Side-chain changes in a nanobody directed at tRNA 2-thiouridine synthesizing protein A

The target was tRNA 2-thiouridine synthesizing protein A from Gammaproteobacteria.

Target sequence: MDSSQLKIVTIDAIGQPCPMPLLMLKRALKANSITETKFHLISSDENSEVDILRYCQLHHLQCRFQMISDHEFHYEIAQNMQD

Starting nanobody, numbered sequentially along the chain: EVQLVESGGGLVQPGGSLRLSCVGSGRIFINADFGWYRQAPGQEPEFLARIFDDGKIRYADSVKGRFTISRDLAKSTVYLQMDYLKPEDTAVYYCNAIGLIEFEVAWGQGTQVTVSS

Co-folded model of the target and the binder:
């Protein structure tokens, strides 16, 4: 089945120091089907990049990263595409 | 392609109000988060407000209670209502959009707000 429409769950972790952004991501992943959902996480902690990217790598999740400013970091987390 | 244009800036006396508009084009506006930021000369950019795709809203503490973000999807426009303006609100105000489908970012060119006696 082509996944042309995924729901998007936003995780607003602004103002939360590490490890809270990762913990919030883990809660959202538990509460939502990874096959039906993309996650948009927003953090103000610059150290969240290490936590989030490493977690996604270890758990085989796609993760894209955008820095909006020195205090605003955005991540898109989704299921890896299957060949 | 996504383009954003801010307007509504100008000169206003302390205690006054302004309403900024951010008009968007392209498909990003349908599934996006929108934010307002400002930058005064010699300062780093400051986050002010964001309206998320699902309608949730966040404000910076410095403007909570004075600024209100809203959107009109039919007009492809995001607004920032600014009340009780102070001289320290003087800055160039920018909007941005973060598209959630393609995960892309667009910024406007900015609009000047000056609060002075």
């Amino acid at each position: 089945m082509d996944s042309s429409q995924l729901k998007i769950v936003t995780i607003d972790a602004i103002g939360q120091p590490c490890p809270m952004p990762l913990l919030m991501l883990k809660r959202a992943l538990k509460a939502n089907s990874i096959t039906e959902t993309k996650f948009h996480l927003i953090s103000s902690d610059e150290n969240s990049e290490v936590d989030i990217l490493r977690y996604c790598q270890l758990h085989h999740l796609q993760c894209r990263f955008q820095m909006i400013s020195d205090h605003e970091f955005h991540y898109e987390i989704a299921q890896n595409m299957q060949d | 392609e996504v383009q954003l244009v801010e307007s509504g800036g100008g000169l206003v006396q302390p205690g006054g109000s302004l309403r900024l508009s951010c008009v968007g084009s392209g498909r990003i506006f349908i599934n996006a988060d929108f934010g307002w930021y400002r930058q005064a000369p010699g300062q780093e950019p400051e986050f002010l407000a964001r309206i998320f795709d699902d309608g949730k809203i966040r404000y910076a503490d410095s403007v909570k209670g004075r600024f209100t973000i809203s959107r009109d999807l039919a007009k492809s426009t995001v607004y920032l209502q600014m009340d009780y303006l102070k001289p320290e609100d003087t800055a160039v105000y920018y909007c941005n959009a973060i598209g959630l489908i393609e995960f892309e970012v667009a910024w406007g060119q900015g609009t000047q707000v000056t609060v002075s006696s």

All structures were computed, and every statement about binding is a prediction from a modelled interface, not a measurement.

Candidate 1. Phe52Trp/Phe103Leu enlarged an aromatic side chain in the nanobody's CDR2 loop and removed one from CDR3. Neither phenylalanine had known partners, because the starting design, the first template, could not be placed reliably on the target. The candidate was predicted to bind more weakly, and its placement was also uncertain.

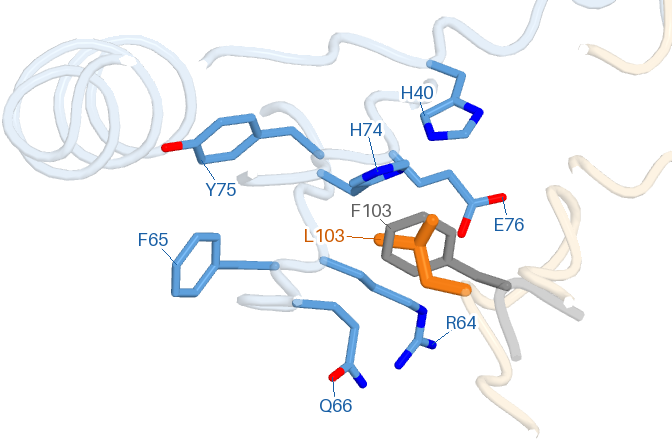
Phe103Leu is shown near target His40, Gln66 and Tyr75, with the old side chain gray, the new one orange and target residues blue. Only one of the repeated predictions is pictured each time, with dashes for its possible hydrogen bonds; the text counts only contacts that most of the models share.

Candidate 2. Phe103Trp gave the same CDR3 position, still without defined contacts, a larger ring system. The modelled interface deteriorated. Tryptophan offered more nonpolar surface, but no dependable binding mode emerged to explain the result.

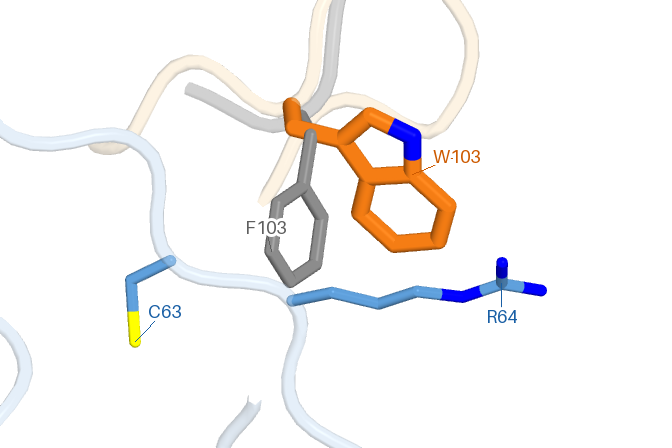
Phe103Trp is shown in an overlay with target Cys63 and Arg64.

Candidate 3. Leu100Tyr/Ile101Lys replaced adjacent aliphatic CDR3 residues, whose partners were unknown, with a phenol and a positive charge. The pair was predicted to be damaging. The complex remained ill defined, and neither change could be blamed individually.

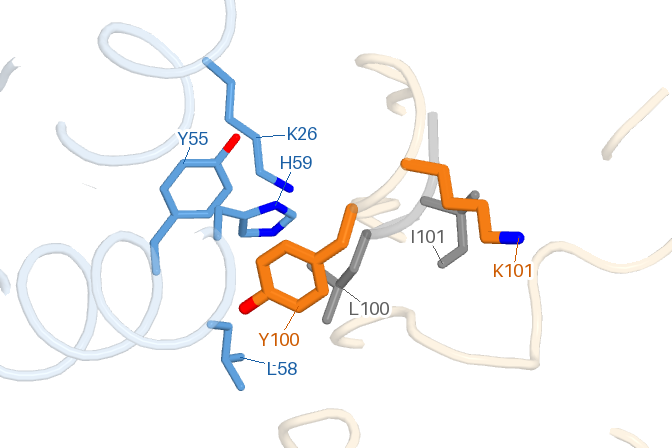
Leu100Tyr/Ile101Lys is shown in an overlay with target Lys26, Tyr55, Leu58 and His59.

Candidate 4. Arg58Pro/Leu100Lys removed a positive charge from CDR2 and added one to CDR3, at positions with no established contacts. Weaker binding was predicted, again without a trustworthy orientation. Proline may have strained the backbone, or lysine may have been a poor substitute for a nonpolar group.

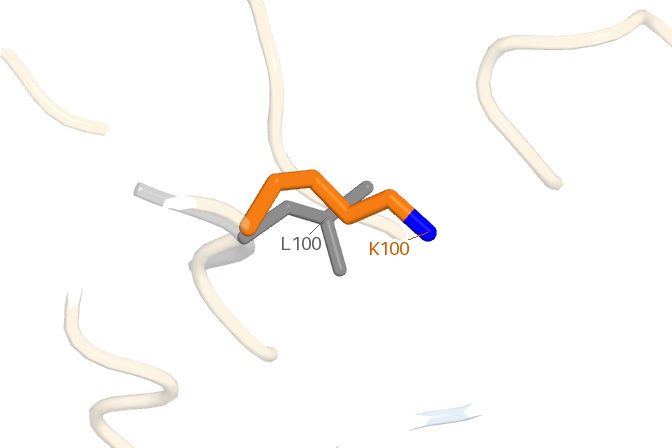
Leu100Lys is shown in an overlay, with no target residue close enough to draw.

Candidate 5. Asp33Ser/Phe103Lys removed a CDR1 carboxylate and exchanged the CDR3 ring for a flexible amine. Neither original residue had an assigned partner. The changes were predicted to destabilize the complex, whose geometry stayed too uncertain to suggest a cause.

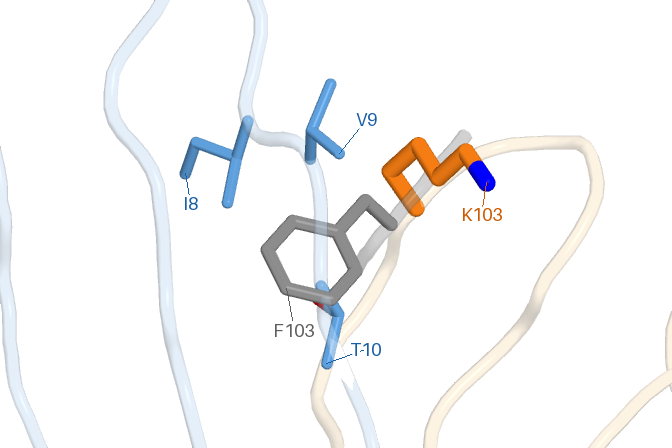
Phe103Lys is shown in an overlay with target Ile8, Val9 and Thr10.

Candidate 6. Ile101Pro/Phe103Arg constrained the CDR3 backbone and introduced a charge, again where the template's contacts were unknown. The modelled interface deteriorated and gave no credible contacts to interpret. The starting design remained the template.

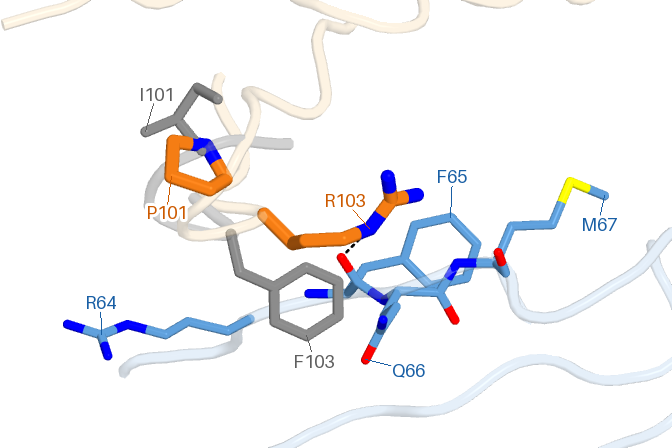
Ile101Pro/Phe103Arg is shown in an overlay with target Arg64, Phe65, Gln66 and Met67.

Candidate 7. Glu102Thr replaced a long, acidic CDR3 residue of unknown contacts with a short, neutral one. This candidate was predicted to bind more tightly and became the template. The nanobody now had a well-defined position, with a backbone hydrogen bond between Thr102 and target Arg64. Threonine is β-branched and favors extended backbones, so it may have helped CDR3 lie along that target strand.

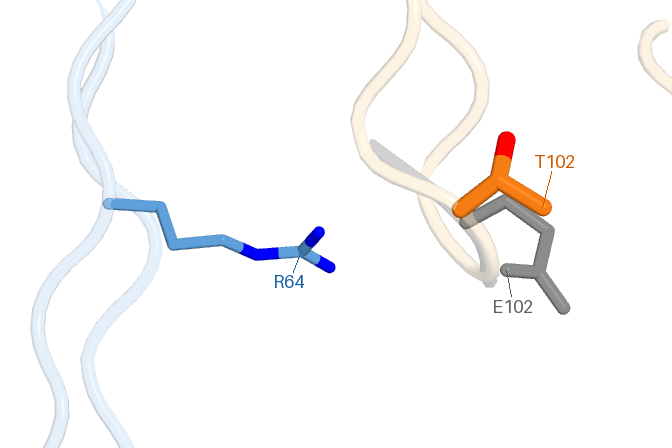
Glu102Thr is shown with target Arg64.

Candidate 8. Ile57Leu moved the branch point of a CDR2 side chain that made no persistent contact with the target. The change was predicted to be tolerated, with essentially unchanged binding. Leucine likewise found no regular partner, which probably explained the indifference. The template kept Ile57.

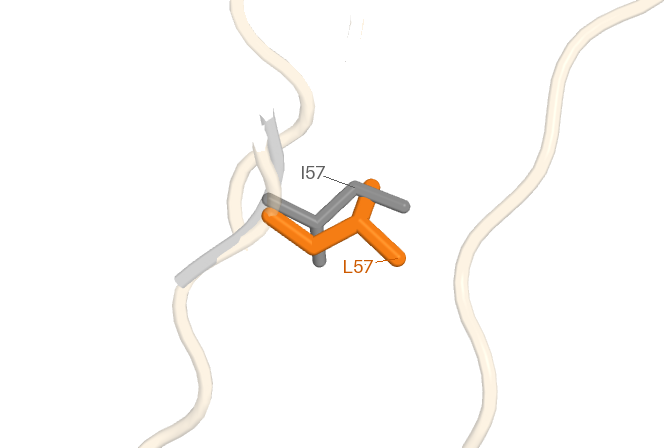
Ile57Leu is shown, with no target residue close enough to draw.

Candidate 9. Leu100Phe altered a CDR3 residue that rested against target Ile8 and His40 and formed a backbone hydrogen bond with target Lys38. The candidate was predicted to bind much more weakly, and its placement became unreliable. The site probably suited leucine's shape as well as its hydrophobicity, and a larger, rigid ring may have displaced the backbone from Lys38.

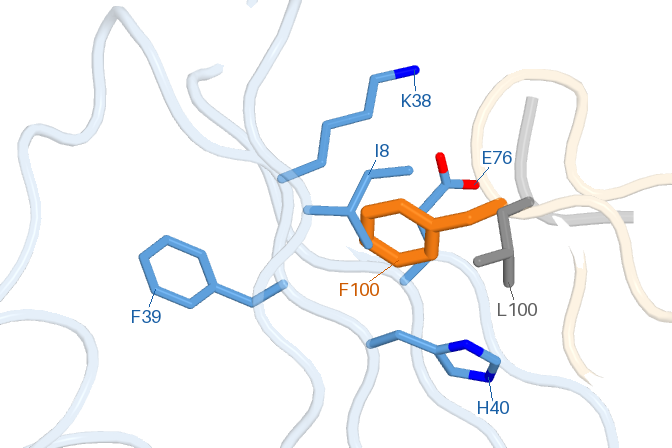
Leu100Phe is shown with target Ile8, Lys38, Phe39 and His40.

Candidate 10. Arg50Trp placed an indole in CDR2 where arginine had formed a salt bridge with target Glu72. The modelled interface deteriorated sharply, leaving no settled binding mode. Tryptophan could not supply the complementary charge, and its bulk may have added to the penalty.

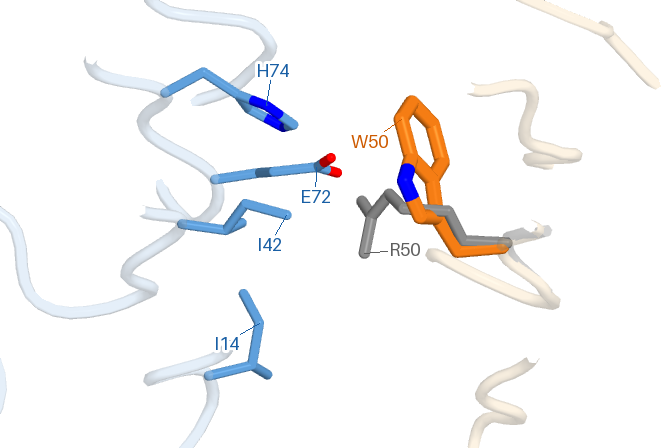
Arg50Trp is overlaid on the template complex with target Ile14, Ile42, Glu72 and His74.

Candidate 11. Phe52Trp/Phe103His changed two aromatic contacts. Phe52 lay against target Thr10, Asp12 and Ile42. Phe103 lay across target Arg64, Phe65, Gln66, His74, Tyr75 and Glu76, with a backbone hydrogen bond to Gln66. The pair was predicted to be severely damaging, and the defined orientation was lost. Tryptophan may have crowded its site, or the smaller, more polar histidine may have covered the strands poorly.

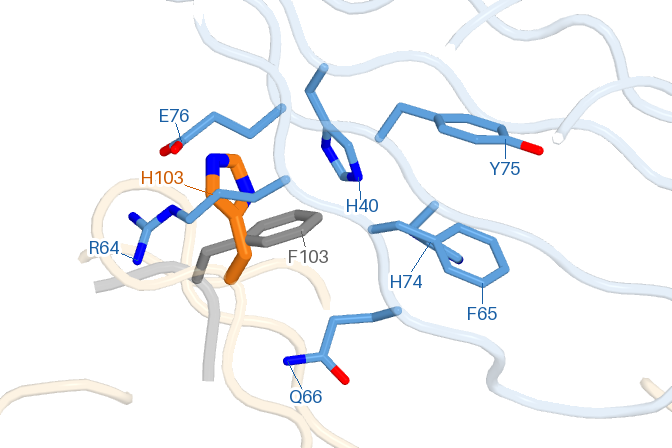
Phe103His is overlaid on the template complex with target His40, Arg64, Gln66, His74 and Tyr75.

Candidate 12. Leu100Glu/Phe103Lys put charges in place of the leucine beside target Ile8 and His40 and the ring spanning the Gln66 and Tyr75 strands. These changes were predicted to destabilize the complex greatly, and no reliable contacts remained. Lost nonpolar packing and the cost of desolvating charges were plausible causes, although the two positions' shares could not be separated.

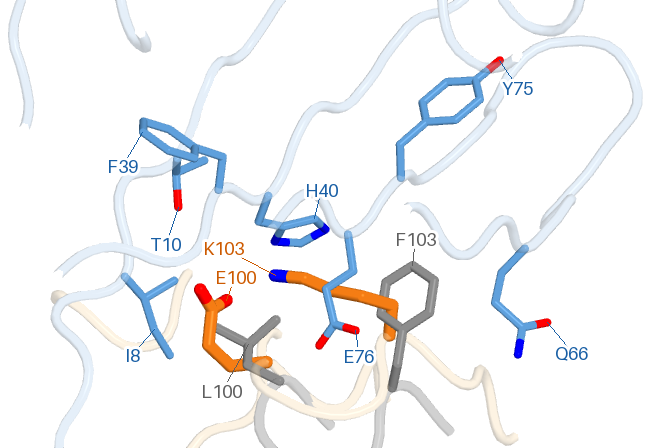
Leu100Glu/Phe103Lys is overlaid on the template complex with target Ile8, His40, Gln66 and Tyr75.

Candidate 13. Arg58Glu/Ile101Leu reversed a CDR2 charge and reshaped a CDR3 side chain. Arg58 had formed a salt bridge with target Asp12 and touched Ile14 in a target loop, while Ile101 touched target Ser4. Much weaker binding was predicted, with no dependable placement. Both the Arg58 contacts and the β-branching at 101 had been altered, so the cause remained open.

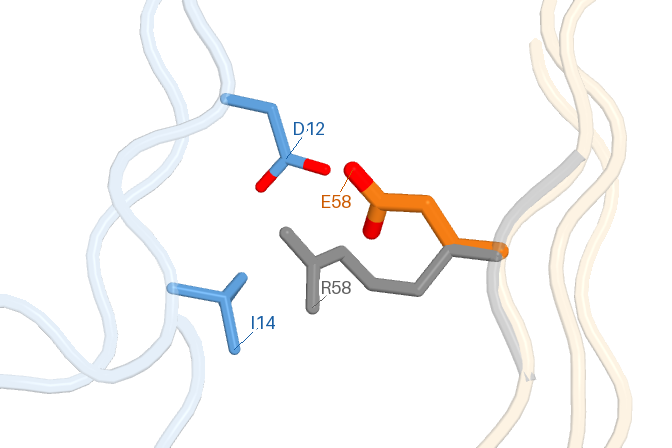
Arg58Glu is overlaid on the template complex with target Asp12 and Ile14.

Candidate 14. Ile101Thr/Val105Pro changed the CDR3 isoleucine next to target Ser4 and a valine that leaned on target Gln66 and Ile68. The modelled interface deteriorated and its geometry became uncertain. Threonine offered less nonpolar surface, and proline may have bent the loop. The template was still candidate 7.

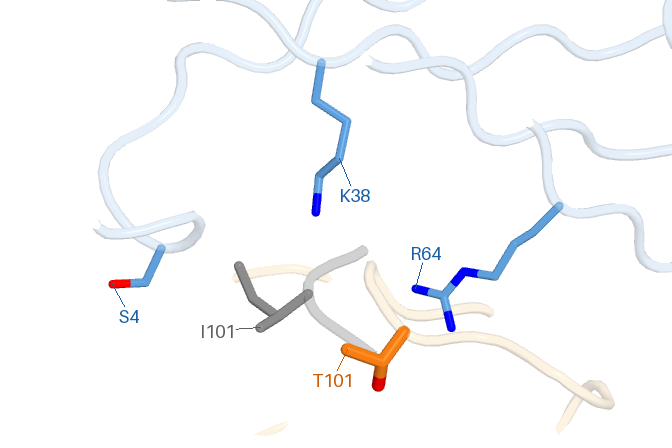
Ile101Thr is overlaid on the template complex with target Ser4, Lys38 and Arg64.

Candidate 15. Asp33Ile/Asp53Asn removed two negative charges. Asp33 in CDR1 had been hydrogen-bonded to target His40, whereas Asp53 in CDR2 had no consistent partner. The candidate was predicted to bind much more tightly and became the template. Ile33 only grazed target Thr10, His40 and Ile42, Asn53 brushed Thr10, and the nanobody's Phe103 gained contact with His40. Such light contacts hardly explained the gain. Neutral side chains may have been easier to bury against this partly nonpolar sheet, but neither change was tested alone.

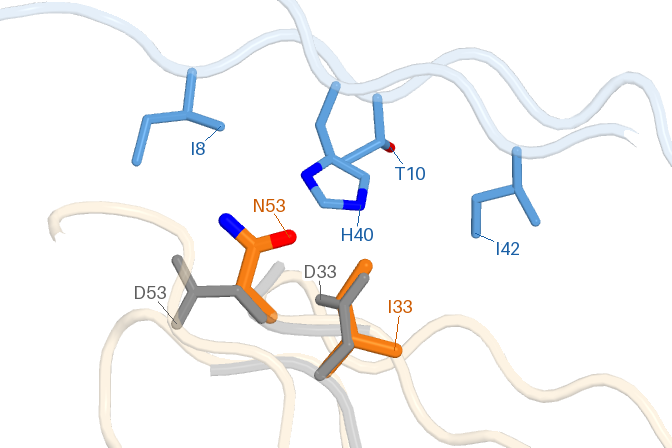
Asp33Ile/Asp53Asn is shown with target Ile8, Thr10, His40 and Ile42.

Candidate 16. Arg58Asp/Ile98Phe replaced the arginine paired with target Asp12 and a CDR3 isoleucine that contacted target Ile68 and His74. The combination was predicted to be advantageous and was retained. Phe98 kept those contacts and reached target His40 and Gln66, while the nanobody's Val105 lost touch with Gln66. Asp58 sat near the like charge of Asp12, but the nanobody's Lys56 took over the salt bridge. The ring's broader coverage may have outweighed the repulsion, though neither change was isolated. An acid at 58 was evidently compatible with predicted binding here, so charge alone was an unsafe explanation for candidate 13.

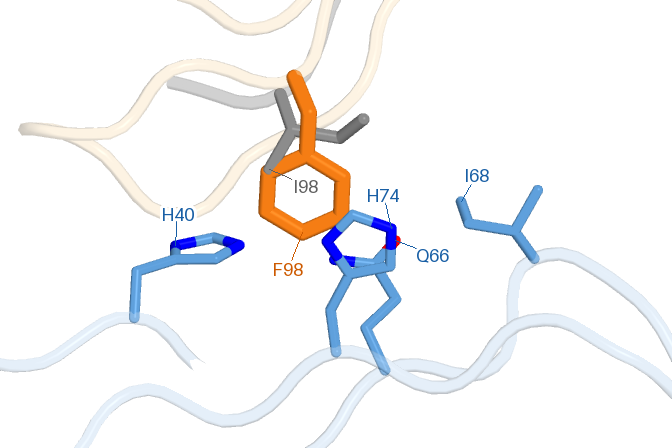
Ile98Phe is shown with target His40, Gln66, Ile68 and His74.

Candidate 16 was the best design overall, carrying Asp33Ile/Asp53Asn/Arg58Asp/Ile98Phe/Glu102Thr. It had a well-defined modelled interface and was predicted to bind far more tightly than the starting nanobody.

Final sequence: EVQLVESGGGLVQPGGSLRLSCVGSGRIFINAIFGWYRQAPGQEPEFLARIFNDGKIDYADSVKGRFTISRDLAKSTVYLQMDYLKPEDTAVYYCNAFGLITFEVAWGQGTQVTVSS

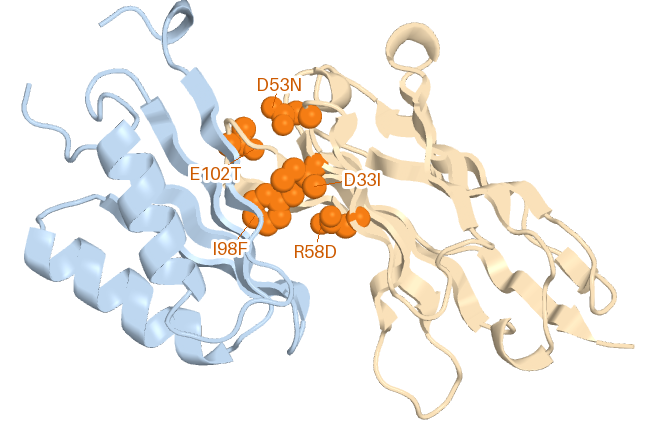
The final complex is shown with the target pale blue, the nanobody pale orange and side chains that differ from the start as orange spheres.

The predictions favored a binder that covered the target's β-strands with nonpolar side chains and secured CDR3 through backbone hydrogen bonds, from positions 100 and 101 to target Lys38, from 102 to Arg64 and from 103 to Gln66. The preferred residues were threonine at 102, leucine at 100 against target Ile8, Thr10 and His40, and phenylalanines at 98 and 103 around target His40, Gln66 and His74. The nanobody's Phe52 covered target Asp12 and Ile42, and its Val105 and framework residues Tyr37 and Trp107 gathered around target Ile68.

Positive charge was favored opposite the target's acids, with Arg50 meeting Glu72, which also accepted a hydrogen bond from Tyr37, and Lys56 or Arg58 meeting Asp12. Neutral residues were favored at 33 and 53, as a pair. The clearest things to avoid in the models were phenylalanine at 100, tryptophan at 50 and glutamate at 102. Charges at 100 or 103, prolines in the contacting loops, tryptophan at 52 and replacements of Ile101 were also disfavored, although that evidence came only from combined changes.